# Tuning a nanobody against a zinc-finger protein

The target is a transcription factor zinc-finger domain-containing protein from unclassified Elusimicrobiota.

Target sequence: MAHCPKCRVIELEEFDSEKGIKLDQCPECGGRWFDMGELEKSSAHPEKVAQAKIDGPLRPRETDRNCPRCDRAMLNAGFISEFLRADLCQDGHGLWLDKHELHLVDKLLAE

Starting nanobody, numbered sequentially: EVQLVESGGGLVQAGESLRLSCAASGSISSAYETGWYRQPPGKQREGVAAIFITGLPRYAESVKGRFAISKANAKNTVYLQMNSLRPEDTAVYYCKVLRRIINYWGQGTQVTVSS

Structure prediction before any mutation:
Amino acid sequence: MAHCPKCRVIELEEFDSEKGIKLDQCPECGGRWFDMGELEKSSAHPEKVAQAKIDGPLRPRETDRNCPRCDRAMLNAGFISEFLRADLCQDGHGLWLDKHELHLVDKLLAE
Amino acid sequence: EVQLVESGGGLVQAGESLRLSCAASGSISSAYETGWYRQPPGKQREGVAAIFITGLPRYAESVKGRFAISKANAKNTVYLQMNSLRPEDTAVYYCKVLRRIINYWGQGTQVTVSS
Repeated sequence: MAHCPKCRVIELEEFDSEKGIKLDQCPECGGRWFDMGELEKSSAHPEKVAQAKIDGPLRPRETDRNCPRCDRAMLNAGFISEFLRADLCQDGHGLWLDKHELHLVDKLLAE
Repeated sequence: EVQLVESGGGLVQAGESLRLSCAASGSISSAYETGWYRQPPGKQREGVAAIFITGLPRYAESVKGRFAISKANAKNTVYLQMNSLRPEDTAVYYCKVLRRIINYWGQGTQVTVSS
């Protein structure tokens, strides 16, 4: 079972996004987990998102939040912009976005 | 397609203030992010402050409380007010606009803070 990296004991719930992609969301805090590749598929321009991720994590910092797939500590970093923060699994399983980031990320992905 | 020109840099003493300006050739009201980055001597470029399309400002921890970002959409200009400057703020400061997942950069303006 996958647990929310922020709320820890709360299990993530699967939902279908508007683009038909199955994503995971915490019912308590509203944060969202994207498995590898899901962020790109959620974008109007998947190739641009993929290229930005190849540039690597921007100004990474340690965090105490664990990856919901492998339970190892993640890396807090910018993606596309170093001011747009996510928690990244260091083994590449995916990324976590707090609810506060989702409004900005949804606008970015619709561009 | 967006051209950016920074101005307002210079040599100042620690504790003084500077205001940087960045003039854009096109509208910045629709830019996802407009902001300031800096490259200290011998170091990688790092973010200083940004304004998102929502109007939300964000700051690097090292400048919170000392720097303030603002923009005047009617003038297509973004500003960085830098107060209480320290020698470690010495860097080339770049304006950046992020639009449609493309970053546009200015040529930079030098800020030097002597002790």

All structures and outcomes here are computational predictions of the binding interface, not measurements.

## CDR1 and CDR2

Problem: Nanobody Y32, in CDR1, packs against target L84, L104, K107, L108 and E111 and hydrogen-bonds to the L104 backbone. Is the Y32F variant predicted to bind more tightly than the starting design?

Solution: Yes, more tightly, and it becomes the incumbent. F32 keeps the three leucines but loses the other contacts. Perhaps this greasy patch prefers a ring without a hydroxyl.

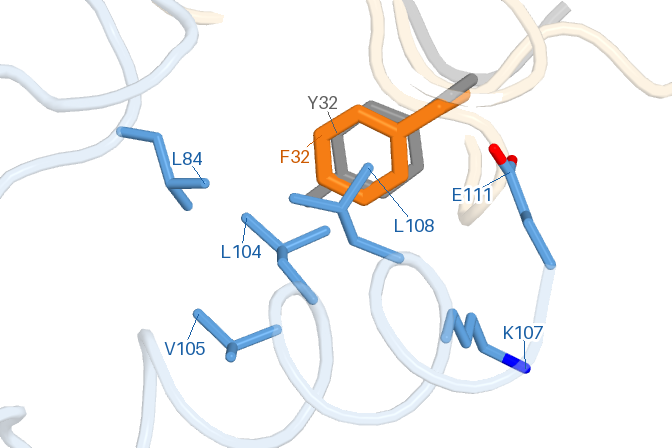
Y32F beside target L84, L104 and L108, with the old side chain gray, the new one orange and target residues blue. Throughout, dashed lines are the polar contacts of just the one model drawn; the description keeps to bonds found in a majority of the models.

Problem: In CDR2, A50 rests on target F83, and F52 on F83 and L104. Classify the predicted effect of A50S with F52S on binding: increased, decreased or unchanged.

Solution: Decreased. S50 still meets F83, but S52 reaches only L104. Two small polar residues probably cover this hydrophobic surface poorly.

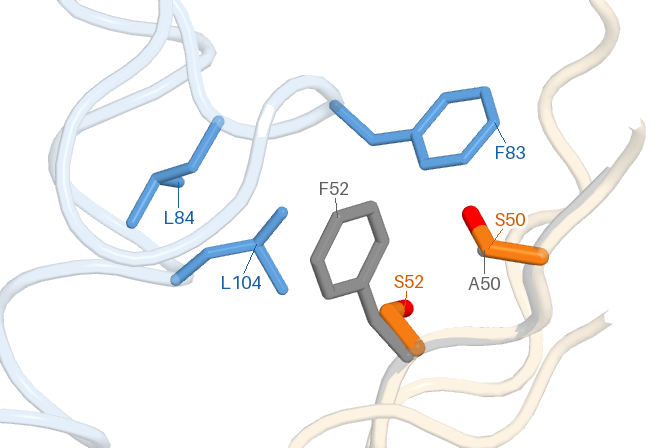
A50S and F52S with target F83, L84 and L104.

Problem: F32 sits on the target's leucines, and CDR2's I53 grazes target K107. R58, also in CDR2, hydrogen-bonds to the target's F83 backbone and forms a salt bridge with E101. What's the verdict on F32Y, I53P and R58W together?

Solution: Unfavourable, with much weaker predicted binding. No reliable pose emerges, so contacts cannot apportion blame. The variant undoes the earlier gain, may strain CDR2 with proline and removes a charge partner.

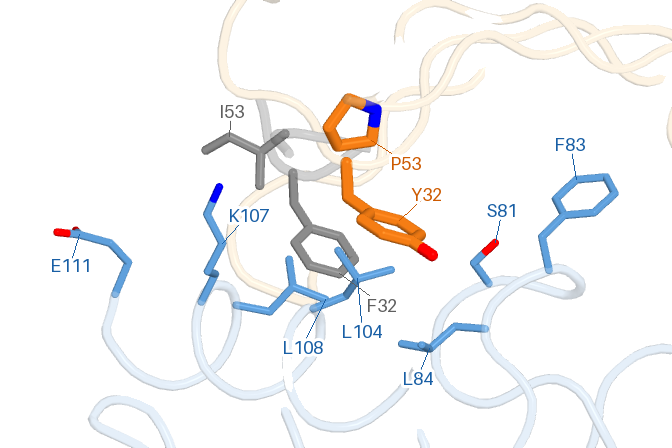
F32Y and I53P near target L84, L104, K107 and L108.

## CDR3 and its neighbours

Problem: CDR1's T34 has no stable target contact, and CDR3's I102 only brushes target K48. True or false: T34V with I102R strengthens predicted binding.

Solution: False; it gets weaker. Neither new residue holds a contact, and nanobody R100 loses its backbone hydrogen bond to target E111. An extra positive charge near K48 might unsettle the loop.

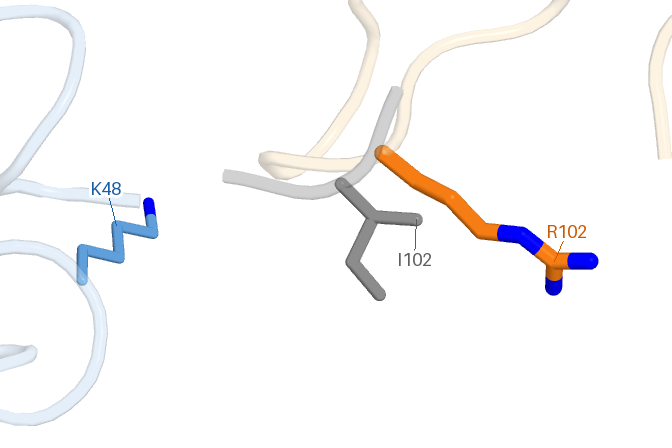
I102R and target K48.

Problem: K96, at the base of CDR3, lightly touches target S81. For predicted binding, is the K96T variant an upgrade or a downgrade?

Solution: A downgrade. T96 makes no lasting contact, though so faint a loss hardly explains the result.

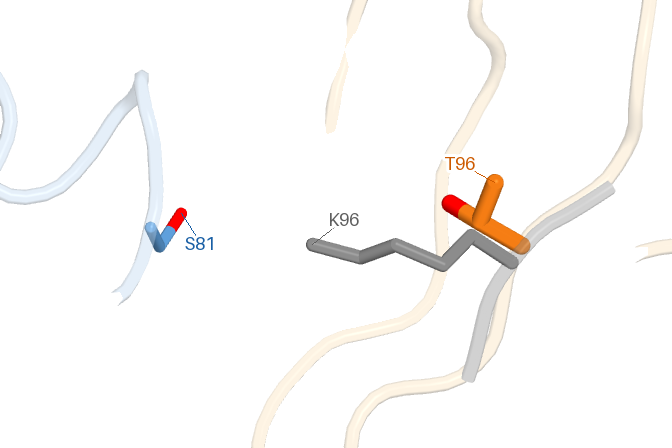
K96T and target S81.

Problem: R58 bonds to target F83 and E101, CDR3's I101 packs against target K48, I80 and L108, and I102 skims K48. Is the R58L, I101G, I102F variant predicted to bind more tightly than the incumbent?

Solution: No, far less tightly. L58 packs on F83 without either polar bond, G101 merely grazes K48, and F102 finds no steady partner. R100's bond to target E111 also disappears. Damage in two regions probably adds up.

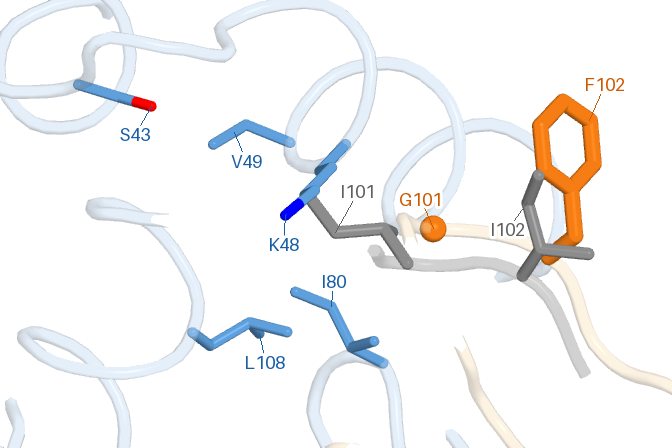
I101G and I102F near target K48, I80 and L108.

## Around target F83

Problem: R58 links the target's F83 backbone and E101 side chain. Classify the predicted effect of R58H alone: increased, decreased or unchanged binding.

Solution: Sharply decreased. H58 packs on F83 but makes neither bond. Nanobody T54 loses target L104, and extra packing by F32 and I101 fails to compensate. Histidine, shorter and mostly neutral, apparently cannot replace arginine's reach and charge.

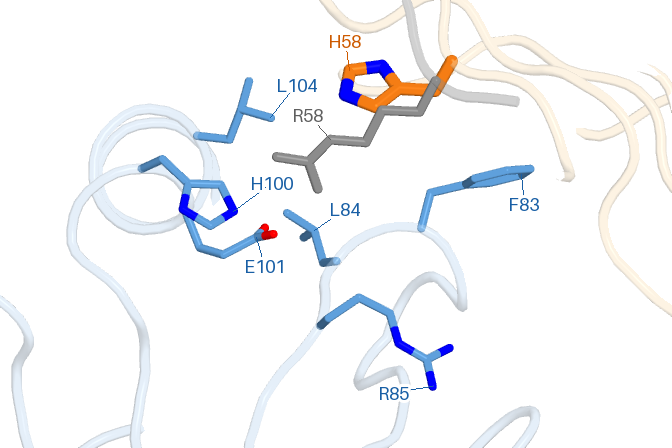
R58H with target F83, H100 and E101.

Problem: Next door in CDR2, Y59 makes only glancing contact with target F83. What's the verdict on Y59L?

Solution: Neutral. Predicted binding is about the same, and the incumbent stays. L59 is equally peripheral, suggesting the ring contributes little.

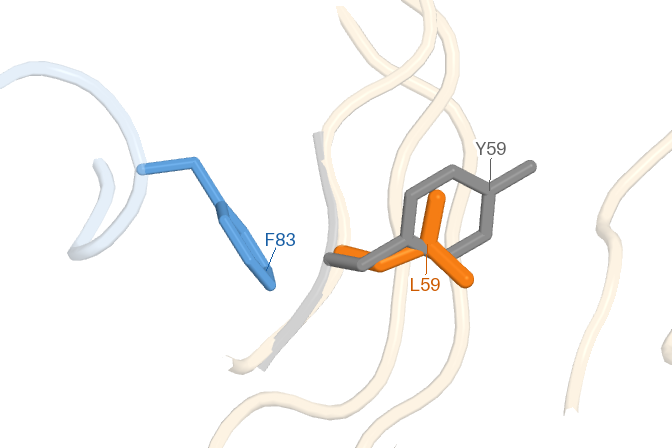
Y59L and target F83.

## The CDR3 tip

Problem: R100 makes backbone hydrogen bonds with target K48 and E111, while I101 packs against K48, I80 and L108. True or false: R100N with I101W strengthens predicted binding.

Solution: True, it improves, and both mutations carry forward. N100 only brushes its two partners, but W101 keeps isoleucine's contacts and adds target V49. The broad indole may fill this site better, although the pair alone cannot settle the credit.

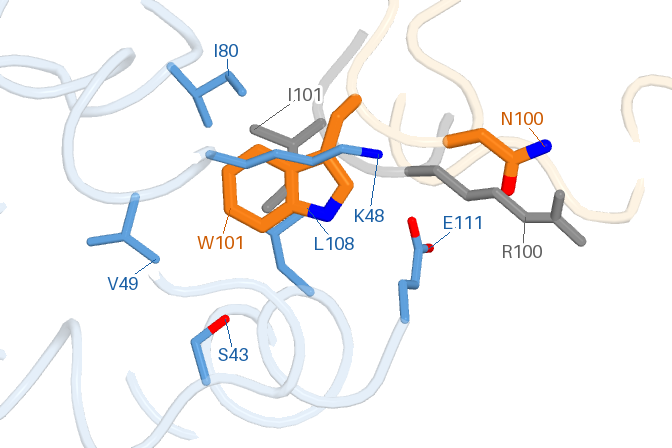
R100N and I101W among target K48, V49, I80, L108 and E111.

## CDR2 and the target's 80s loop

Problem: R58 holds target F83 and E101, Y59 grazes F83, and CDR3's L98 leans on target I80. Is the R58N, Y59H, L98I variant a predicted upgrade or downgrade?

Solution: A large downgrade. H59 remains marginal and I98 adds target S81, but N58 retains only packing on F83. Given R58H, the lost polar bonds are the likeliest cause.

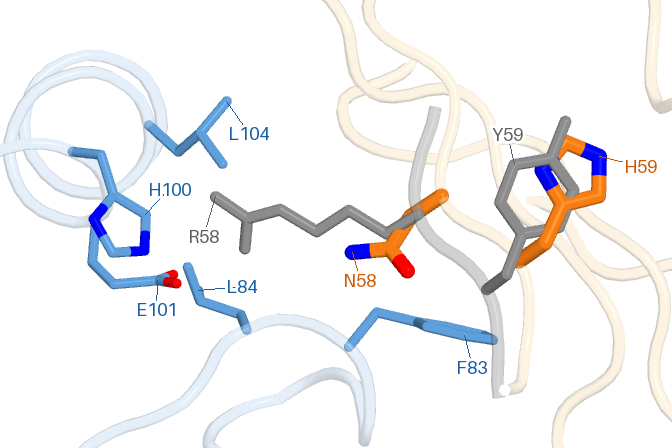
R58N and Y59H near target F83 and E101.

Problem: CDR1's E33 hydrogen-bonds to target S81, F52 covers F83 and L104, and Y59 skims F83. Is the E33I, F52N, Y59V variant expected to bind more tightly than the incumbent?

Solution: No, much less tightly, and the model finds no convincing pose. Plausibly the chemistry is mismatched twice: isoleucine cannot bond to the serine, and asparagine is a poor cover for hydrophobic residues.

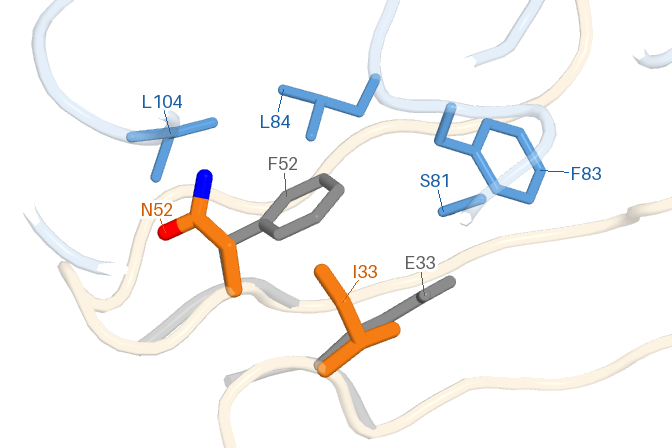
E33I and F52N overlaid on the incumbent's pose, with target S81, F83 and L104.

## The edges of the interface

Problem: In CDR2, I53 brushes target K107, while L56 and P57 have no consistent partners. Classify the predicted effect of I53S, L56T and P57I together: increased, decreased or unchanged binding.

Solution: Increased, making this the new incumbent. S53 still brushes K107, T56 grazes target L104, I57 stays clear, and F32 picks up K107. These small shifts explain little; the loop may simply sit better, and no one mutation can claim the gain.

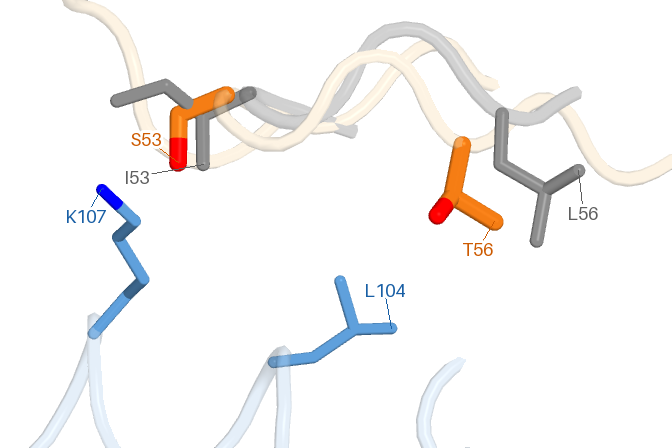
I53S and L56T beside target L104 and K107.

Problem: In the incumbent, N100 has a backbone hydrogen bond with target K48. What's the verdict on the reversion N100R?

Solution: Neutral. Predicted binding barely changes, so N100 stays. R100 lacks that bond and just touches target E111. This indifference points to W101 as the source of the earlier CDR3 gain.

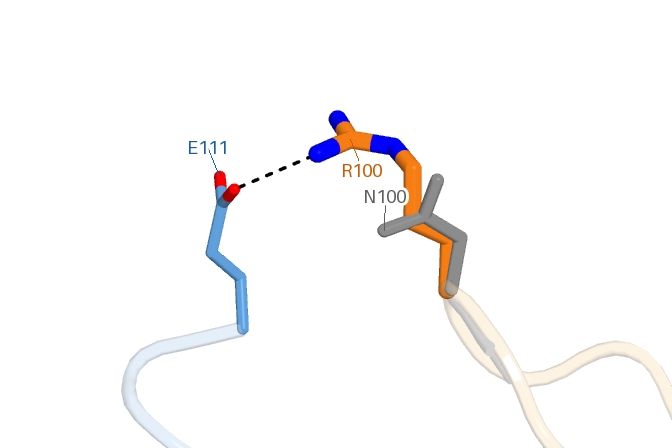
N100R and target E111.

Problem: Y59 still sits at the fringe of target F83. True or false: Y59G strengthens predicted binding.

Solution: False; it is essentially unchanged, and Y59 is kept. G59 also skims F83, while F32 lets go of target K107. As with leucine, the side chain here seems to matter little.

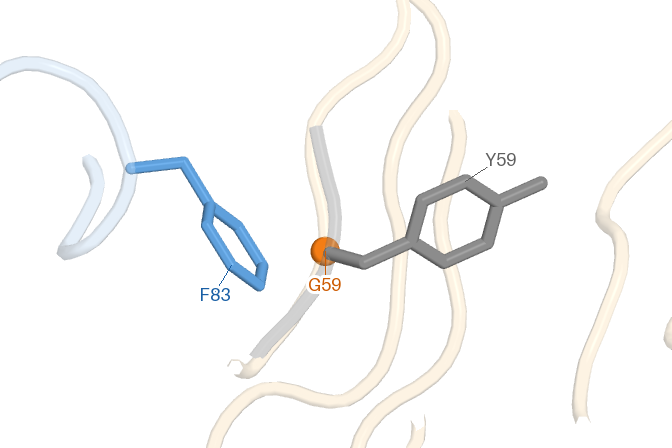
Y59G and target F83.

## The target's helices and F83

Problem: CDR2's T54 packs against target L104 and K107, and W101 against K48, V49, F79, I80 and L108. For predicted binding, is T54W with W101Y an upgrade or a downgrade?

Solution: A steep downgrade. W54 keeps the same partners, and T56 now packs on L104. Y101 hydrogen-bonds to the L108 backbone but gives up F79 and I80, and N100 loses its bond to K48. Tyrosine may be too small to span the site, though crowding by W54 could also contribute.

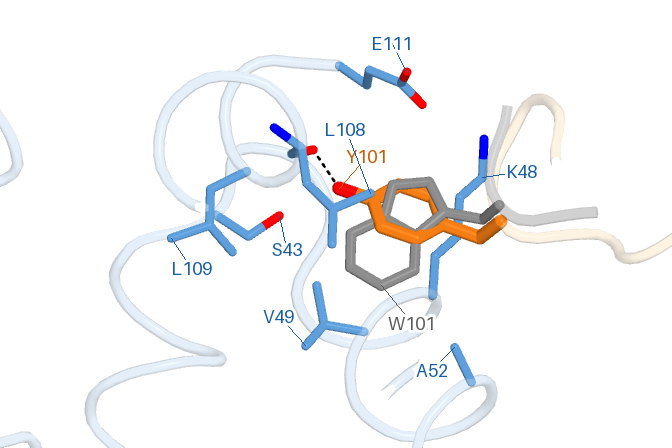
W101Y among target K48, V49, L108 and E111.

Problem: A50 rests on target F83, R58 grips F83 and E101, and K96 brushes I80 and S81. Is the A50Q, R58Q, K96N variant predicted to bind more tightly than the incumbent?

Solution: No, far less tightly, and the nanobody docks differently. Q50 and N96 have no stable contacts, while Q58 only grazes target E40 and P46. Losing the arginine while placing a bulkier polar residue at F83 probably undermines the original pose.

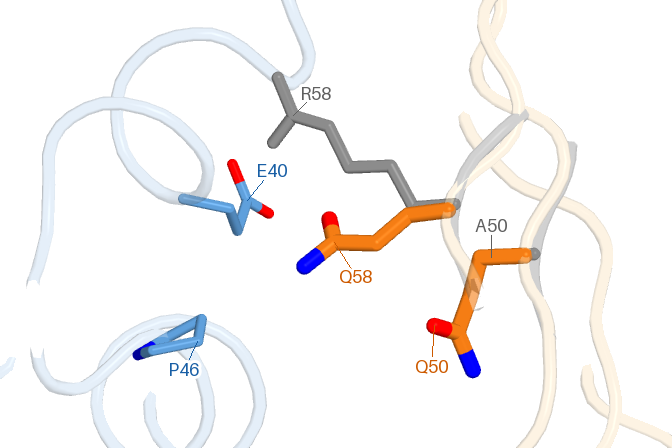
A50Q and R58Q with target E40 and P46, the incumbent overlaid on the variant's pose.

## What this target wants

The best design carries Y32F, I53S, L56T, P57I, R100N and I101W. It has a confidently modelled interface and far better predicted binding than the start.

Final sequence: EVQLVESGGGLVQAGESLRLSCAASGSISSAFETGWYRQPPGKQREGVAAIFSTGTIRYAESVKGRFAISKANAKNTVYLQMNSLRPEDTAVYYCKVLRNWINYWGQGTQVTVSS

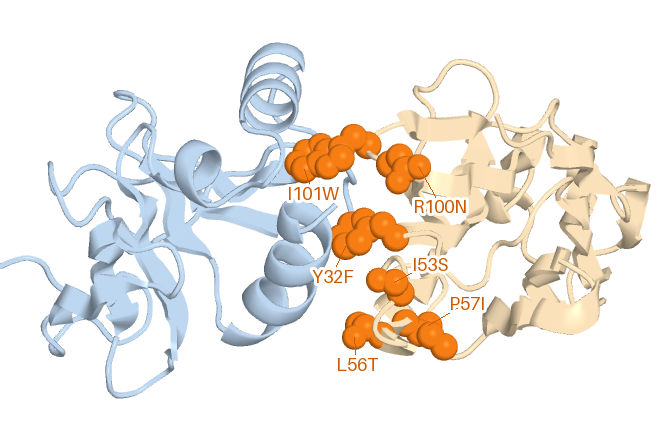
The final complex, with the target pale blue, the nanobody pale orange and the changed side chains as orange spheres.

The predictions favour hydrophobic packing held in place by a few polar bonds. On the nanobody, that means phenylalanine at 32 against target L84, L104 and L108, and tryptophan at 101 spanning target K48, V49, F79, I80 and L108. Target F83 is surrounded by nanobody Y37, A50, F52 and R58, with small alanine and aromatic phenylalanine the preferred pair at 50 and 52.

Arginine at 58, bonded to the target's F83 backbone and E101, looks especially important: every variant replacing it fares far worse. K96 is worth keeping too, as is E33 for its bond to target S81, though E33 is never tested alone. Nanobody positions 59 and 100 tolerate the single swaps tried, and S53, T56 and I57 are favoured as a set. The models argue against making the F83 contacts polar, shrinking residue 101 or giving up R58's salt bridge.